# A nanobody against a Schistosoma Rad60/SUMO-like protein

The target was a Rad60/SUMO-like domain-containing protein from Schistosoma.

Target sequence: MSSRNFLKFGVEFNGDGQLFTLECPAVYDDIIYNVSRQFGIPESEISNYCLRKSENSGTTEYYTTEENCRLKTGDVVQLVEIPVSV

Starting nanobody, numbered sequentially along the chain: QVQLVESGGGSVQAGGSLRLSCAASGSTFIFDFMGWYRQAPGKQRELVAAIDSELTGVYADFVKGRFTISRDNAKNTVYLQMNSLKPEDTAVYYCKAVKLPGGNLPYKTDYWGQGTQVTVSS

Folding the sequences together gives this model.
């Protein structure tokens, strides 16, 4: 009777936010694909994007792989272009 | 024609509380989600909280448990209870309602309110 079979989260992109529901287990590659496509990012460009979460302490965290993705139901994250190395 | 009307904004001292309401009219369907966004002068608009039709809420990290979103599907109304208000919460708060594609609607449709001012004095 809980939502344990679904991941529900918010994503902001360019000042617009949407609520997403994905069936668990939701792997990072599926998350970034579904989110990017819903915001209209072409498939060829999805690899240029990642999820970013700002902590209350002012720390910013980027999710670029499964290993660093700690997205949970109730979270709001941002879809951003991966920073280009200088 | 769908219209969203916000109410409950105003001025309050830091540490105070406000309750925002947003009633949707002109719709016979339940929105897939409703939410609150805010925009302070010189800043981008940002999501504060959103809630889906199954009453699952999501919150931006800056909320820190101070705000609670709720929704009454029968009234097509979303609420934001804002407690422990801080001066940095000062902004125009916008209501948004979203209908996702399906049935008679081939694309996502966003509806926005006109905004209500929240001012928190130190």
């Amino acid at each position: 009777m809980s939502s344990r079979n679904f991941l529900k989260f918010g994503v902001e992109f360019n000042g617009d936010g949407q609520l997403f529901t994905l069936e668990c287990p939701a792997v990072y590659d599926d998350i970034i694909y579904n989110v990017s496509r819903q915001f209209g990012i072409p498939e060829s460009e999805i690899s240029n994007y990642c999820l970013r979460k700002s902590e209350n302490s002012g720390t910013t965290e980027y999710y670029t792989t499964e290993e660093n993705c700690r997205l949970k139901t109730g979270d709001v994250v941002q879809l951003v272009e991966i920073p280009v190395s200088v | 024609q769908v219209q969203l009307v916000e109410s409950g904004g105003g001025s309050v001292q830091a540490g105070g509380s406000l309750r925002l309401s947003c009633a949707a009219s002109g719709s016979t369907f339940i929105f897939d989600f409703m939410g609150w966004y805010r925009q302070a002068p010189g800043k981008q608009r940002e999501l504060v909280a959103a809630i889906d039709s199954e009453l699952t809420g999501v919150y931006a990290d800056f909320v820190k448990g101070r705000f609670t979103i709720s929704r009454d599907n029968a009234k097509n109304t979303v609420y934001l209870q804002m407690n422990s208000l801080k001066p940095e919460d000062t902004a125009v708060y916008y209501c948004k309602a979203v209908k996702l594609p399906g049935g008679n609607l081939p694309y996502k449709t966003d509806y926005w309110g006109q905004g209500t001012q929240v001012t928190v004095s130190s």

All structures and binding effects described here were computed, and none was measured in an experiment.

## The CDR loops around target residues 16 to 19

The first candidate changed the binder's phenylalanine 33 to arginine and lysine 108 to arginine. Predicted affinity fell sharply. In CDR1, Phe33 had rested against the target's Gln18 and Leu19, while Lys108 in CDR3 had formed a salt bridge with target Asp16 and touched Gln18. The candidate could not be placed reliably on the target. Arginine preserved the charge at 108, so replacing a hydrophobic ring with a charge at 33 seemed the likelier problem.

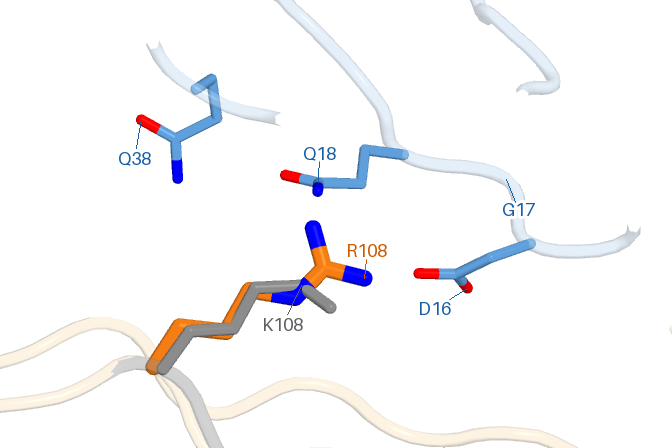
Lysine 108 to arginine, overlaid on the earlier pose near target Asp16, Gly17, Gln18 and Gln38, with the old side chain gray, the new one orange and target residues blue. These views use one predicted model apiece and draw its polar contacts as dashes; the text counts only contacts that most of the models share.

Again from the starting design, glycine 57 to aspartate was paired with lysine 108 to asparagine. The modelled interface deteriorated. Gly57 in CDR2 had only grazed target Gly74, but Lys108 had supplied a positive partner for target Asp16, which neutral asparagine could not do. That was a plausible cost, although no dependable pose emerged to test it.

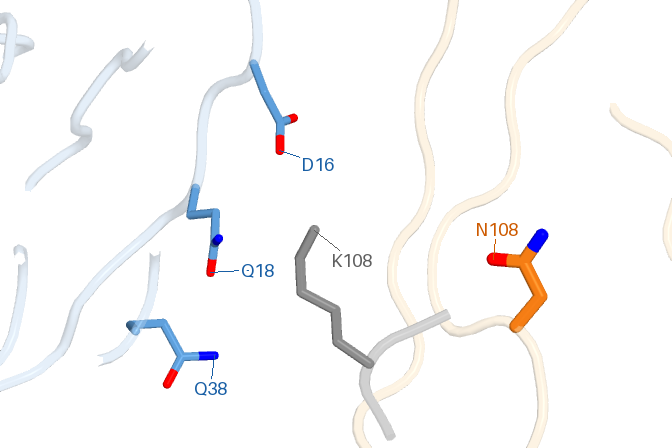
Lysine 108 to asparagine, overlaid on the earlier pose near target Asp16, Gln18 and Gln38.

Isoleucine 30 to threonine in CDR1, together with proline 106 to arginine in CDR3, brought a predicted gain and became the working design. Neither position held a steady contact before or after. Elsewhere, binder Leu105 reached target Gln38 and binder Ala50 met target Leu19, while the binder's Tyr37 and Asp52 lost their packing against target Gly17 and Leu19, respectively. Removing proline may have let CDR3 settle differently, but any such effect was indirect.

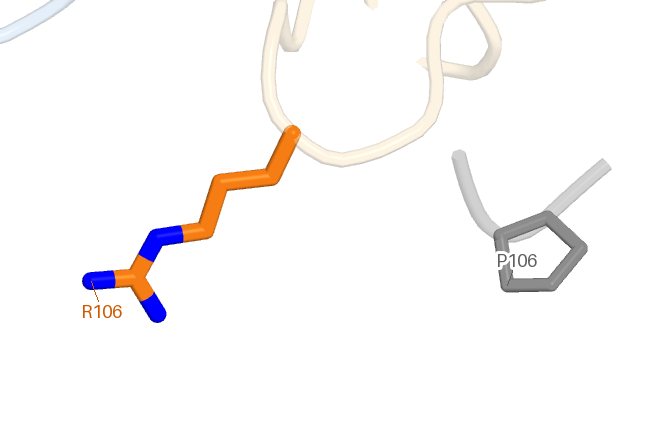
Proline 106 to arginine, with the old binder overlaid on the new pose and no target residue near enough to draw.

The next candidate carried isoleucine 51 to tryptophan and asparagine 104 to tyrosine. Predicted affinity decreased greatly. Ile51 in CDR2 had just brushed target Leu19, and Asn104 in CDR3 had made no lasting contact. The new complex was too uncertain to interpret. Position 51 usually points into a nanobody's core, so tryptophan may have disturbed the support beneath CDR2.

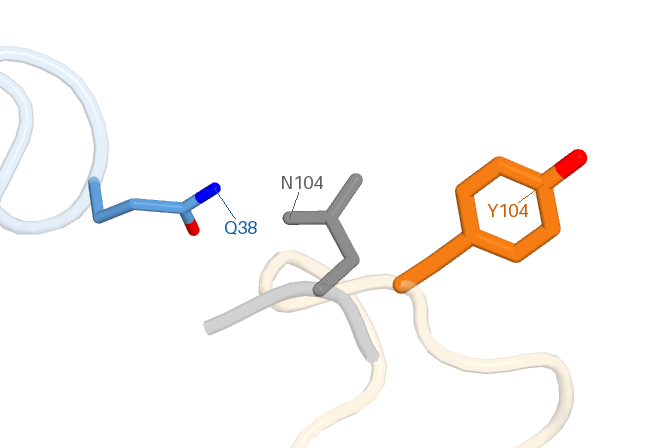
Asparagine 104 to tyrosine, overlaid on the earlier pose near target Gln38.

When lysine 108 to arginine was made alone, predicted affinity rose, and the substitution was carried forward. Arg108 kept the salt bridge to target Asp16 and added packing against Gln18, probably because its broad, flat guanidinium group could reach both. Binder Leu105 gained a backbone hydrogen bond to target Gln38, and binder Tyr37 again lay against target Gly17, though the Ala50 contact was lost. This strengthened the suspicion that Arg33 had hurt the first candidate.

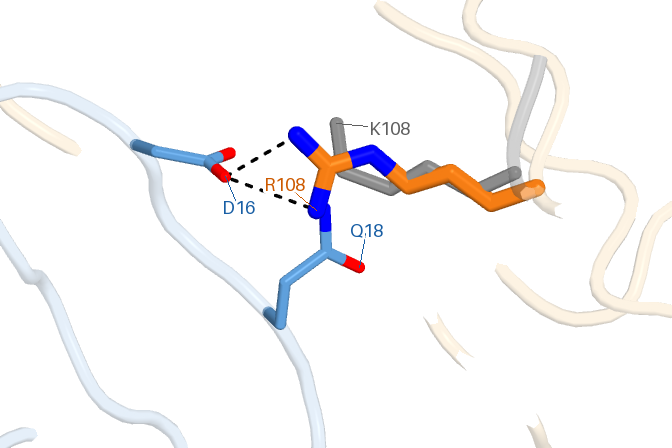
Lysine 108 to arginine beside target Asp16 and Gln18.

Isoleucine 51 to phenylalanine with glycine 57 to tyrosine produced a large predicted loss. The original CDR2 residues had only skimmed target Leu19 and Gly74, and no trustworthy binding geometry was found for their replacements. Both candidates with an aromatic residue at 51 had now fared badly, which suggested crowding, although each carried another substitution.

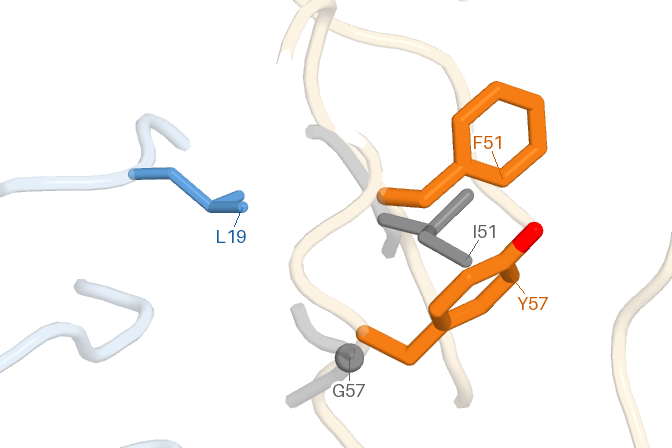
Glycine 57 to tyrosine and isoleucine 51 to phenylalanine, shown with target Leu19.

## CDR3 at the target's Phe20 and Gln38

With tyrosine 59 to histidine and leucine 105 to asparagine, predicted affinity decreased. His59 in CDR2 preserved the hydrogen bond to target Gly74, which joined the two backbones and needed no particular side chain. Leu105 had nestled among target Gln18, Phe20, Gln38 and Phe39, whereas Asn105 touched only Gln38 and lost the backbone hydrogen bond. A polar amide probably suited this partly aromatic patch poorly, even though binder Arg108 gained a hydrogen bond to Gln18.

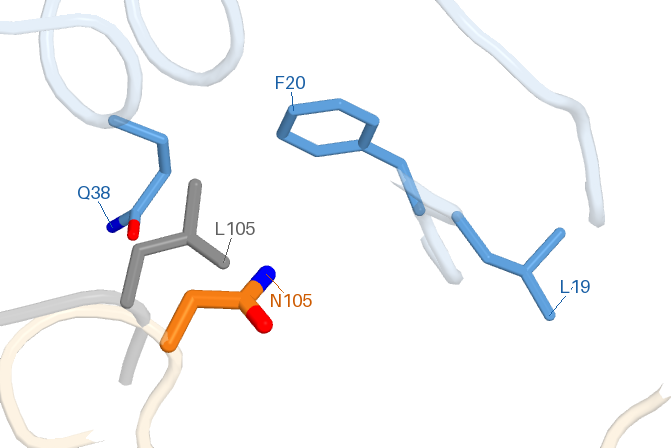
Leucine 105 to asparagine near target Leu19, Phe20 and Gln38, with the old binder overlaid on the new pose.

Combining asparagine 104 to tyrosine with leucine 105 to glutamine gave a predicted loss. Asn104 had lightly touched target Gln38 and Leu105 had covered the patch around Phe20, but neither replacement stayed in contact with the target. This stretch of CDR3 apparently needed a hydrophobic anchor to hold it down.

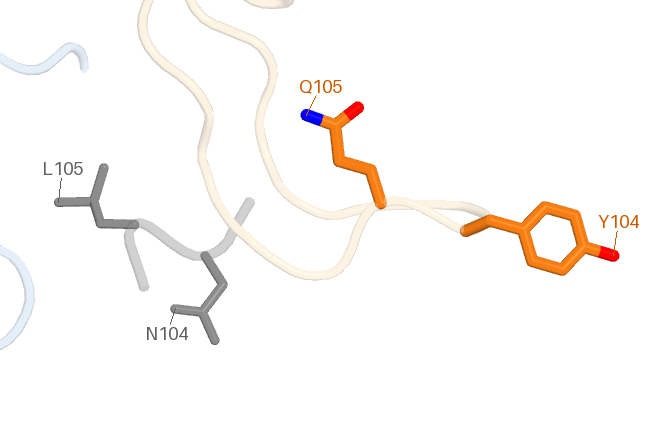
Leucine 105 to glutamine and asparagine 104 to tyrosine, with the old binder overlaid on the new pose and no target residue within drawing range.

Phenylalanine 33 to tyrosine came with leucine 105 to isoleucine. The modelled interface improved, making this the working design. Tyr33 kept the ring against target Gln18 and Leu19 and added hydrogen bonds to Gln18 and the Leu19 backbone, as its hydroxyl allowed. Ile105 gave up target Phe39 but retained Gln18, Phe20 and Gln38, including the backbone hydrogen bond. Binder Asn104 and Arg106 also settled against Gln38, although Arg106 came near the similarly charged target Arg37. The new hydrogen bonds offered an attractive explanation, but neither substitution was tested alone.

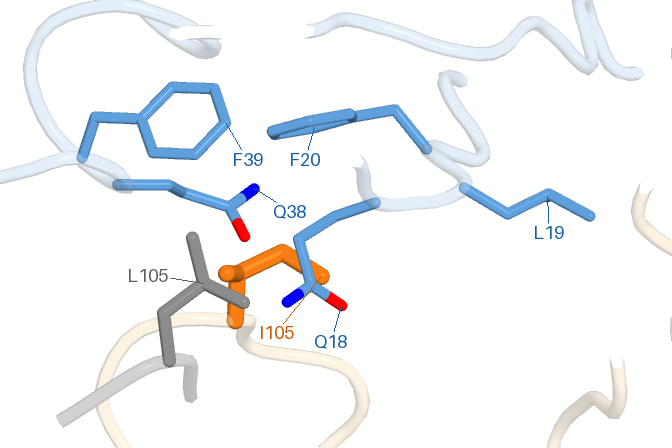
Leucine 105 to isoleucine among target Gln18, Leu19, Phe20, Gln38 and Phe39.

Predicted affinity fell with tyrosine 59 to tryptophan and lysine 96 to arginine. Trp59 kept the backbone hydrogen bond to target Gly74 and added one to Val76. Arg96, at the base of CDR3, retained lysine's hydrogen bond to the target Gly17 backbone and formed a salt bridge with Asp16. These additions did not explain the outcome. The larger side chains may have shifted the fit, since binder Tyr37 and Asn104 lost their packing against target Gly17 and Gln38, respectively.

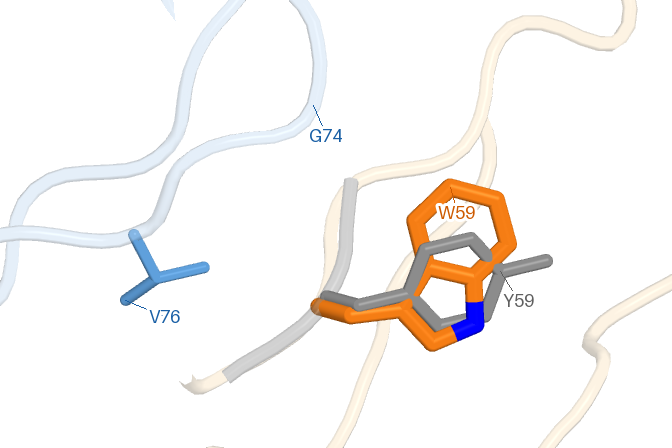
Tyrosine 59 to tryptophan beside target Gly74 and Val76.

## CDR2 on the target's strands, and the CDR3 anchor

After threonine 56 to valine and isoleucine 105 to proline, the modelled interface deteriorated severely. Val56 leaned on target Lys8 as threonine had. Pro105 still packed and hydrogen-bonded with target Gln38 but no longer reached Gln18 or Phe20, and binder Tyr33 lost its hydrogen bond to Gln18. Proline is nonpolar, but its compact ring and restricted backbone probably could not fill isoleucine's place.

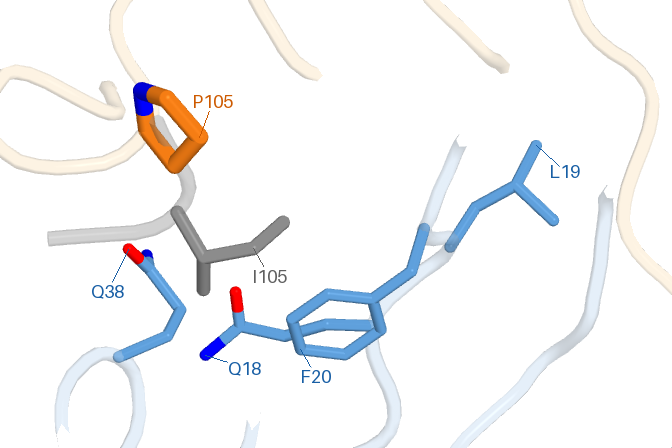
Isoleucine 105 to proline near target Gln18, Leu19, Phe20 and Gln38.

Valine 58 to glutamate plus arginine 108 to tyrosine led to a steep fall in predicted affinity. Val58 in CDR2 had sat against target Phe9, Leu19, Gly74 and Val76, a largely nonpolar surface where burying a charge would be costly. Tyr108 also removed a positive partner for target Asp16. Either could have mattered, and the model gave no reliable pose.

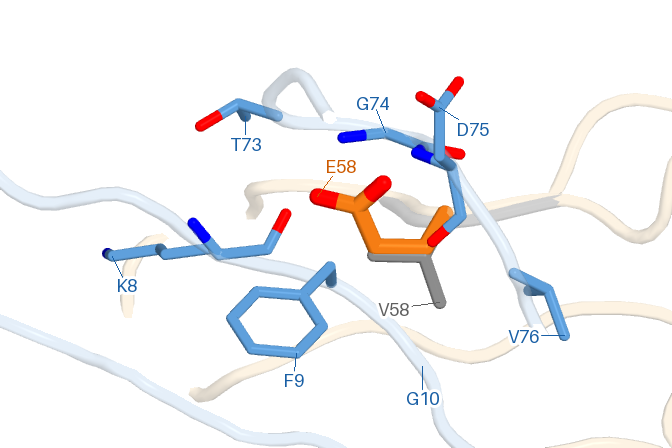
Valine 58 to glutamate, overlaid on the earlier pose near target Lys8, Phe9, Gly74 and Val76.

A large predicted loss followed valine 58 to lysine and arginine 106 to glutamine. Gln106 removed the charge near target Arg37, at a position that had also touched Gln38, while Lys58 introduced one at the nonpolar site. The binder's placement was again unresolved. Since candidates with either charge at 58 had fared badly, that site probably required a hydrophobic residue.

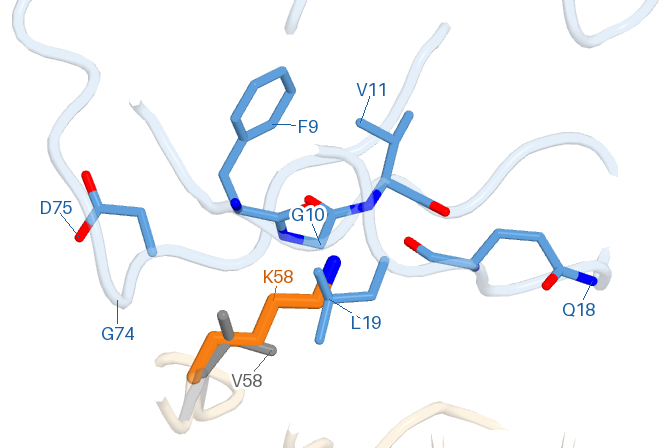
Valine 58 to lysine, overlaid on the earlier pose near target Phe9, Leu19, Gly74 and Asp75.

For threonine 56 to tryptophan with isoleucine 105 to asparagine, predicted affinity dropped substantially. Trp56 touched target Thr73 as well as Lys8, but the backbone hydrogen bond between binder Tyr59 and target Gly74 disappeared, suggesting that the bulky ring displaced CDR2. Asn105 held on to target Phe20 and Gln38 but lost Gln18. New polar contacts elsewhere, including a salt bridge from binder Lys96 to target Asp16, evidently did not compensate.

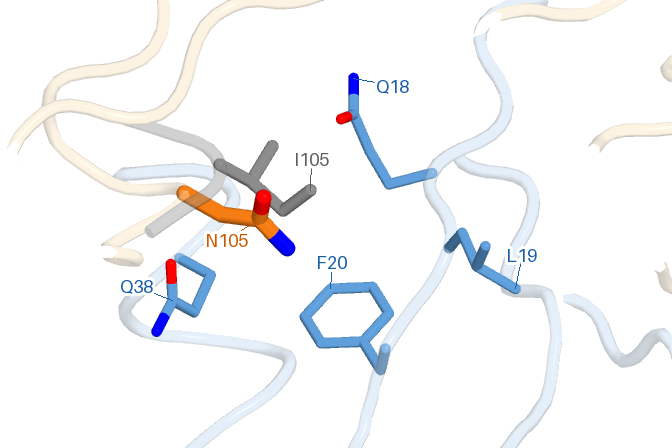
Isoleucine 105 to asparagine near target Gln18, Leu19, Phe20 and Gln38.

Asparagine 104 to serine and isoleucine 105 to proline lowered predicted affinity. Ser104 lost touch with target Gln38. Pro105 kept only its packing there, giving up the backbone hydrogen bond and target Gln18 and Phe20. Binder Arg106 also left Gln38, and Tyr33 again lost its hydrogen bond to Gln18, consistent with proline loosening this side of the interface.

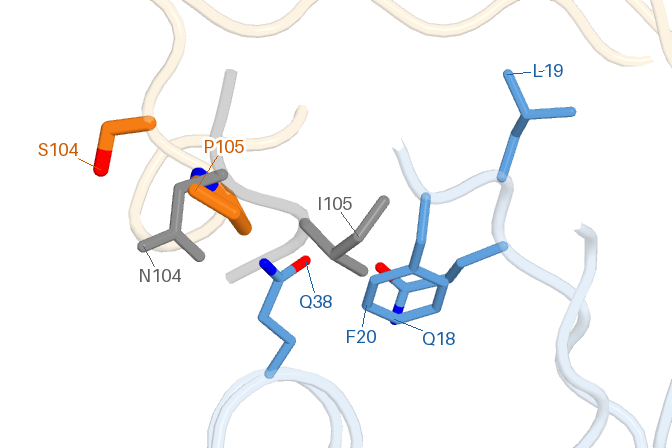
Isoleucine 105 to proline and asparagine 104 to serine near target Gln18, Leu19, Phe20 and Gln38.

Glycine 57 to glutamate with isoleucine 105 to valine left predicted affinity about level, and the working design stayed. Glu57 remained at the fringe of target Gly74, so this position could apparently accept an acid. Val105 reproduced isoleucine's contacts with target Gln18, Phe20 and Gln38, as expected of a similar branched hydrophobe. Added hydrogen bonds, including binder Thr56 to target Lys8, brought no net gain.

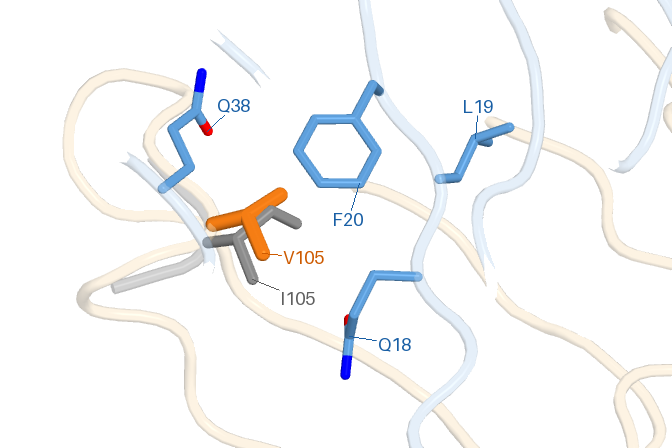
Isoleucine 105 to valine beside target Gln18, Leu19, Phe20 and Gln38.

Aspartate 52 to glutamate and asparagine 104 to glutamine, each a slight lengthening, caused a large predicted loss. Glu52 in CDR2 kept the salt bridge to target Lys8, touched Leu19 and hydrogen-bonded to Thr21. Gln104 made only glancing contact with target Gln38, and binder Arg106 lost its packing there. The longer side chains may have strained the fit, but these contacts did not account for so large a loss.

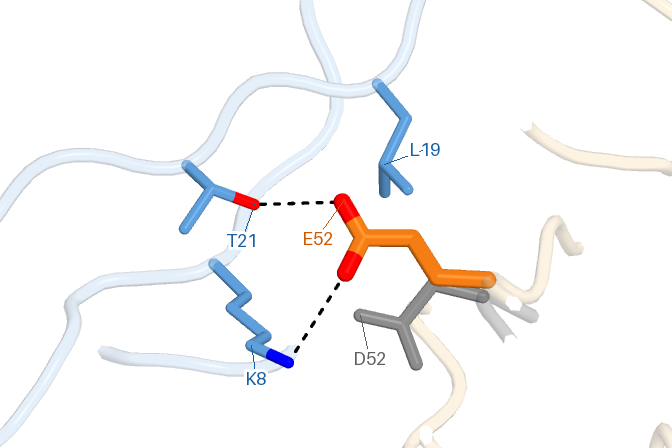
Aspartate 52 to glutamate beside target Lys8, Leu19 and Thr21.

With threonine 56 to valine and isoleucine 105 to valine, the modelled interface was essentially as good as before, and neither substitution was kept. Val56 still lay against target Lys8, and Val105 maintained the contacts with target Gln18, Phe20 and Gln38. Because Val56 was tolerated here, proline was the probable cause of the earlier loss with Val56 and Pro105.

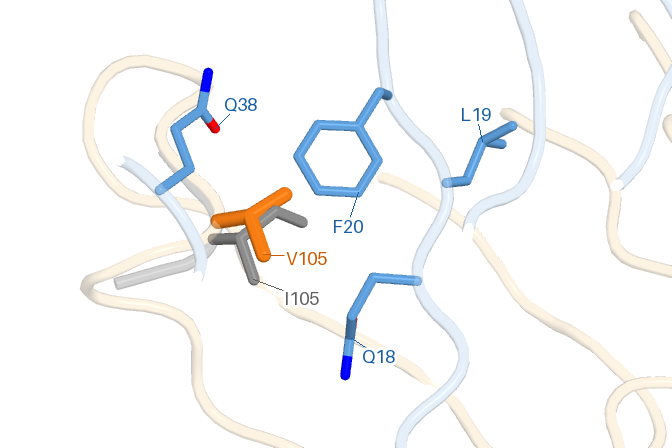
Isoleucine 105 to valine near target Gln18, Leu19, Phe20 and Gln38.

## The whole interface

The best design carried isoleucine 30 to threonine, phenylalanine 33 to tyrosine, leucine 105 to isoleucine, proline 106 to arginine and lysine 108 to arginine. Its predicted affinity was far above that of the starting design, and its interface was modelled with confidence.

Final nanobody: QVQLVESGGGSVQAGGSLRLSCAASGSTFTFDYMGWYRQAPGKQRELVAAIDSELTGVYADFVKGRFTISRDNAKNTVYLQMNSLKPEDTAVYYCKAVKLPGGNIRYRTDYWGQGTQVTVSS

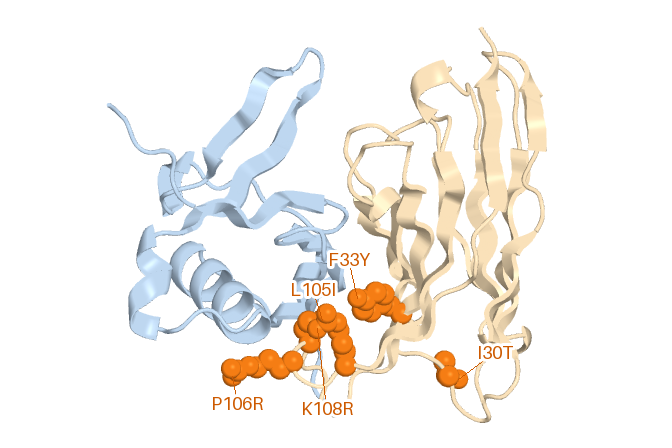
The final complex, with the target pale blue, the binder pale orange and side chains that differ from the start shown as orange spheres.

The predictions favored two hydrophobic anchors on the binder: valine at 58, against target Phe9, Leu19 and Val76, and a branched aliphatic residue at 105, against target Gln18, Phe20 and Gln38. Isoleucine, valine and leucine all served at 105. The best design also had tyrosine at 33, combining packing with hydrogen bonds at target Gln18 and Leu19.

Around these, the predictions favored complementary charges, with arginine at 108 facing target Asp16 and the original Asp52 and Glu54 facing target Lys8. The binder's Tyr37, Leu47, Tyr59 and Lys96 supplied hydrogen bonds involving backbone atoms, at target Gly17, Glu12 and Gly74.

The changes to avoid, inferred mostly from paired substitutions, were a charge at 33 or 58, a polar residue or proline at 105, loss of the positive charge at 108, and bulky rings at 51 or 56. Extra polar contacts did not by themselves raise predicted affinity, and the predictions favored designs that kept both hydrophobic anchors seated.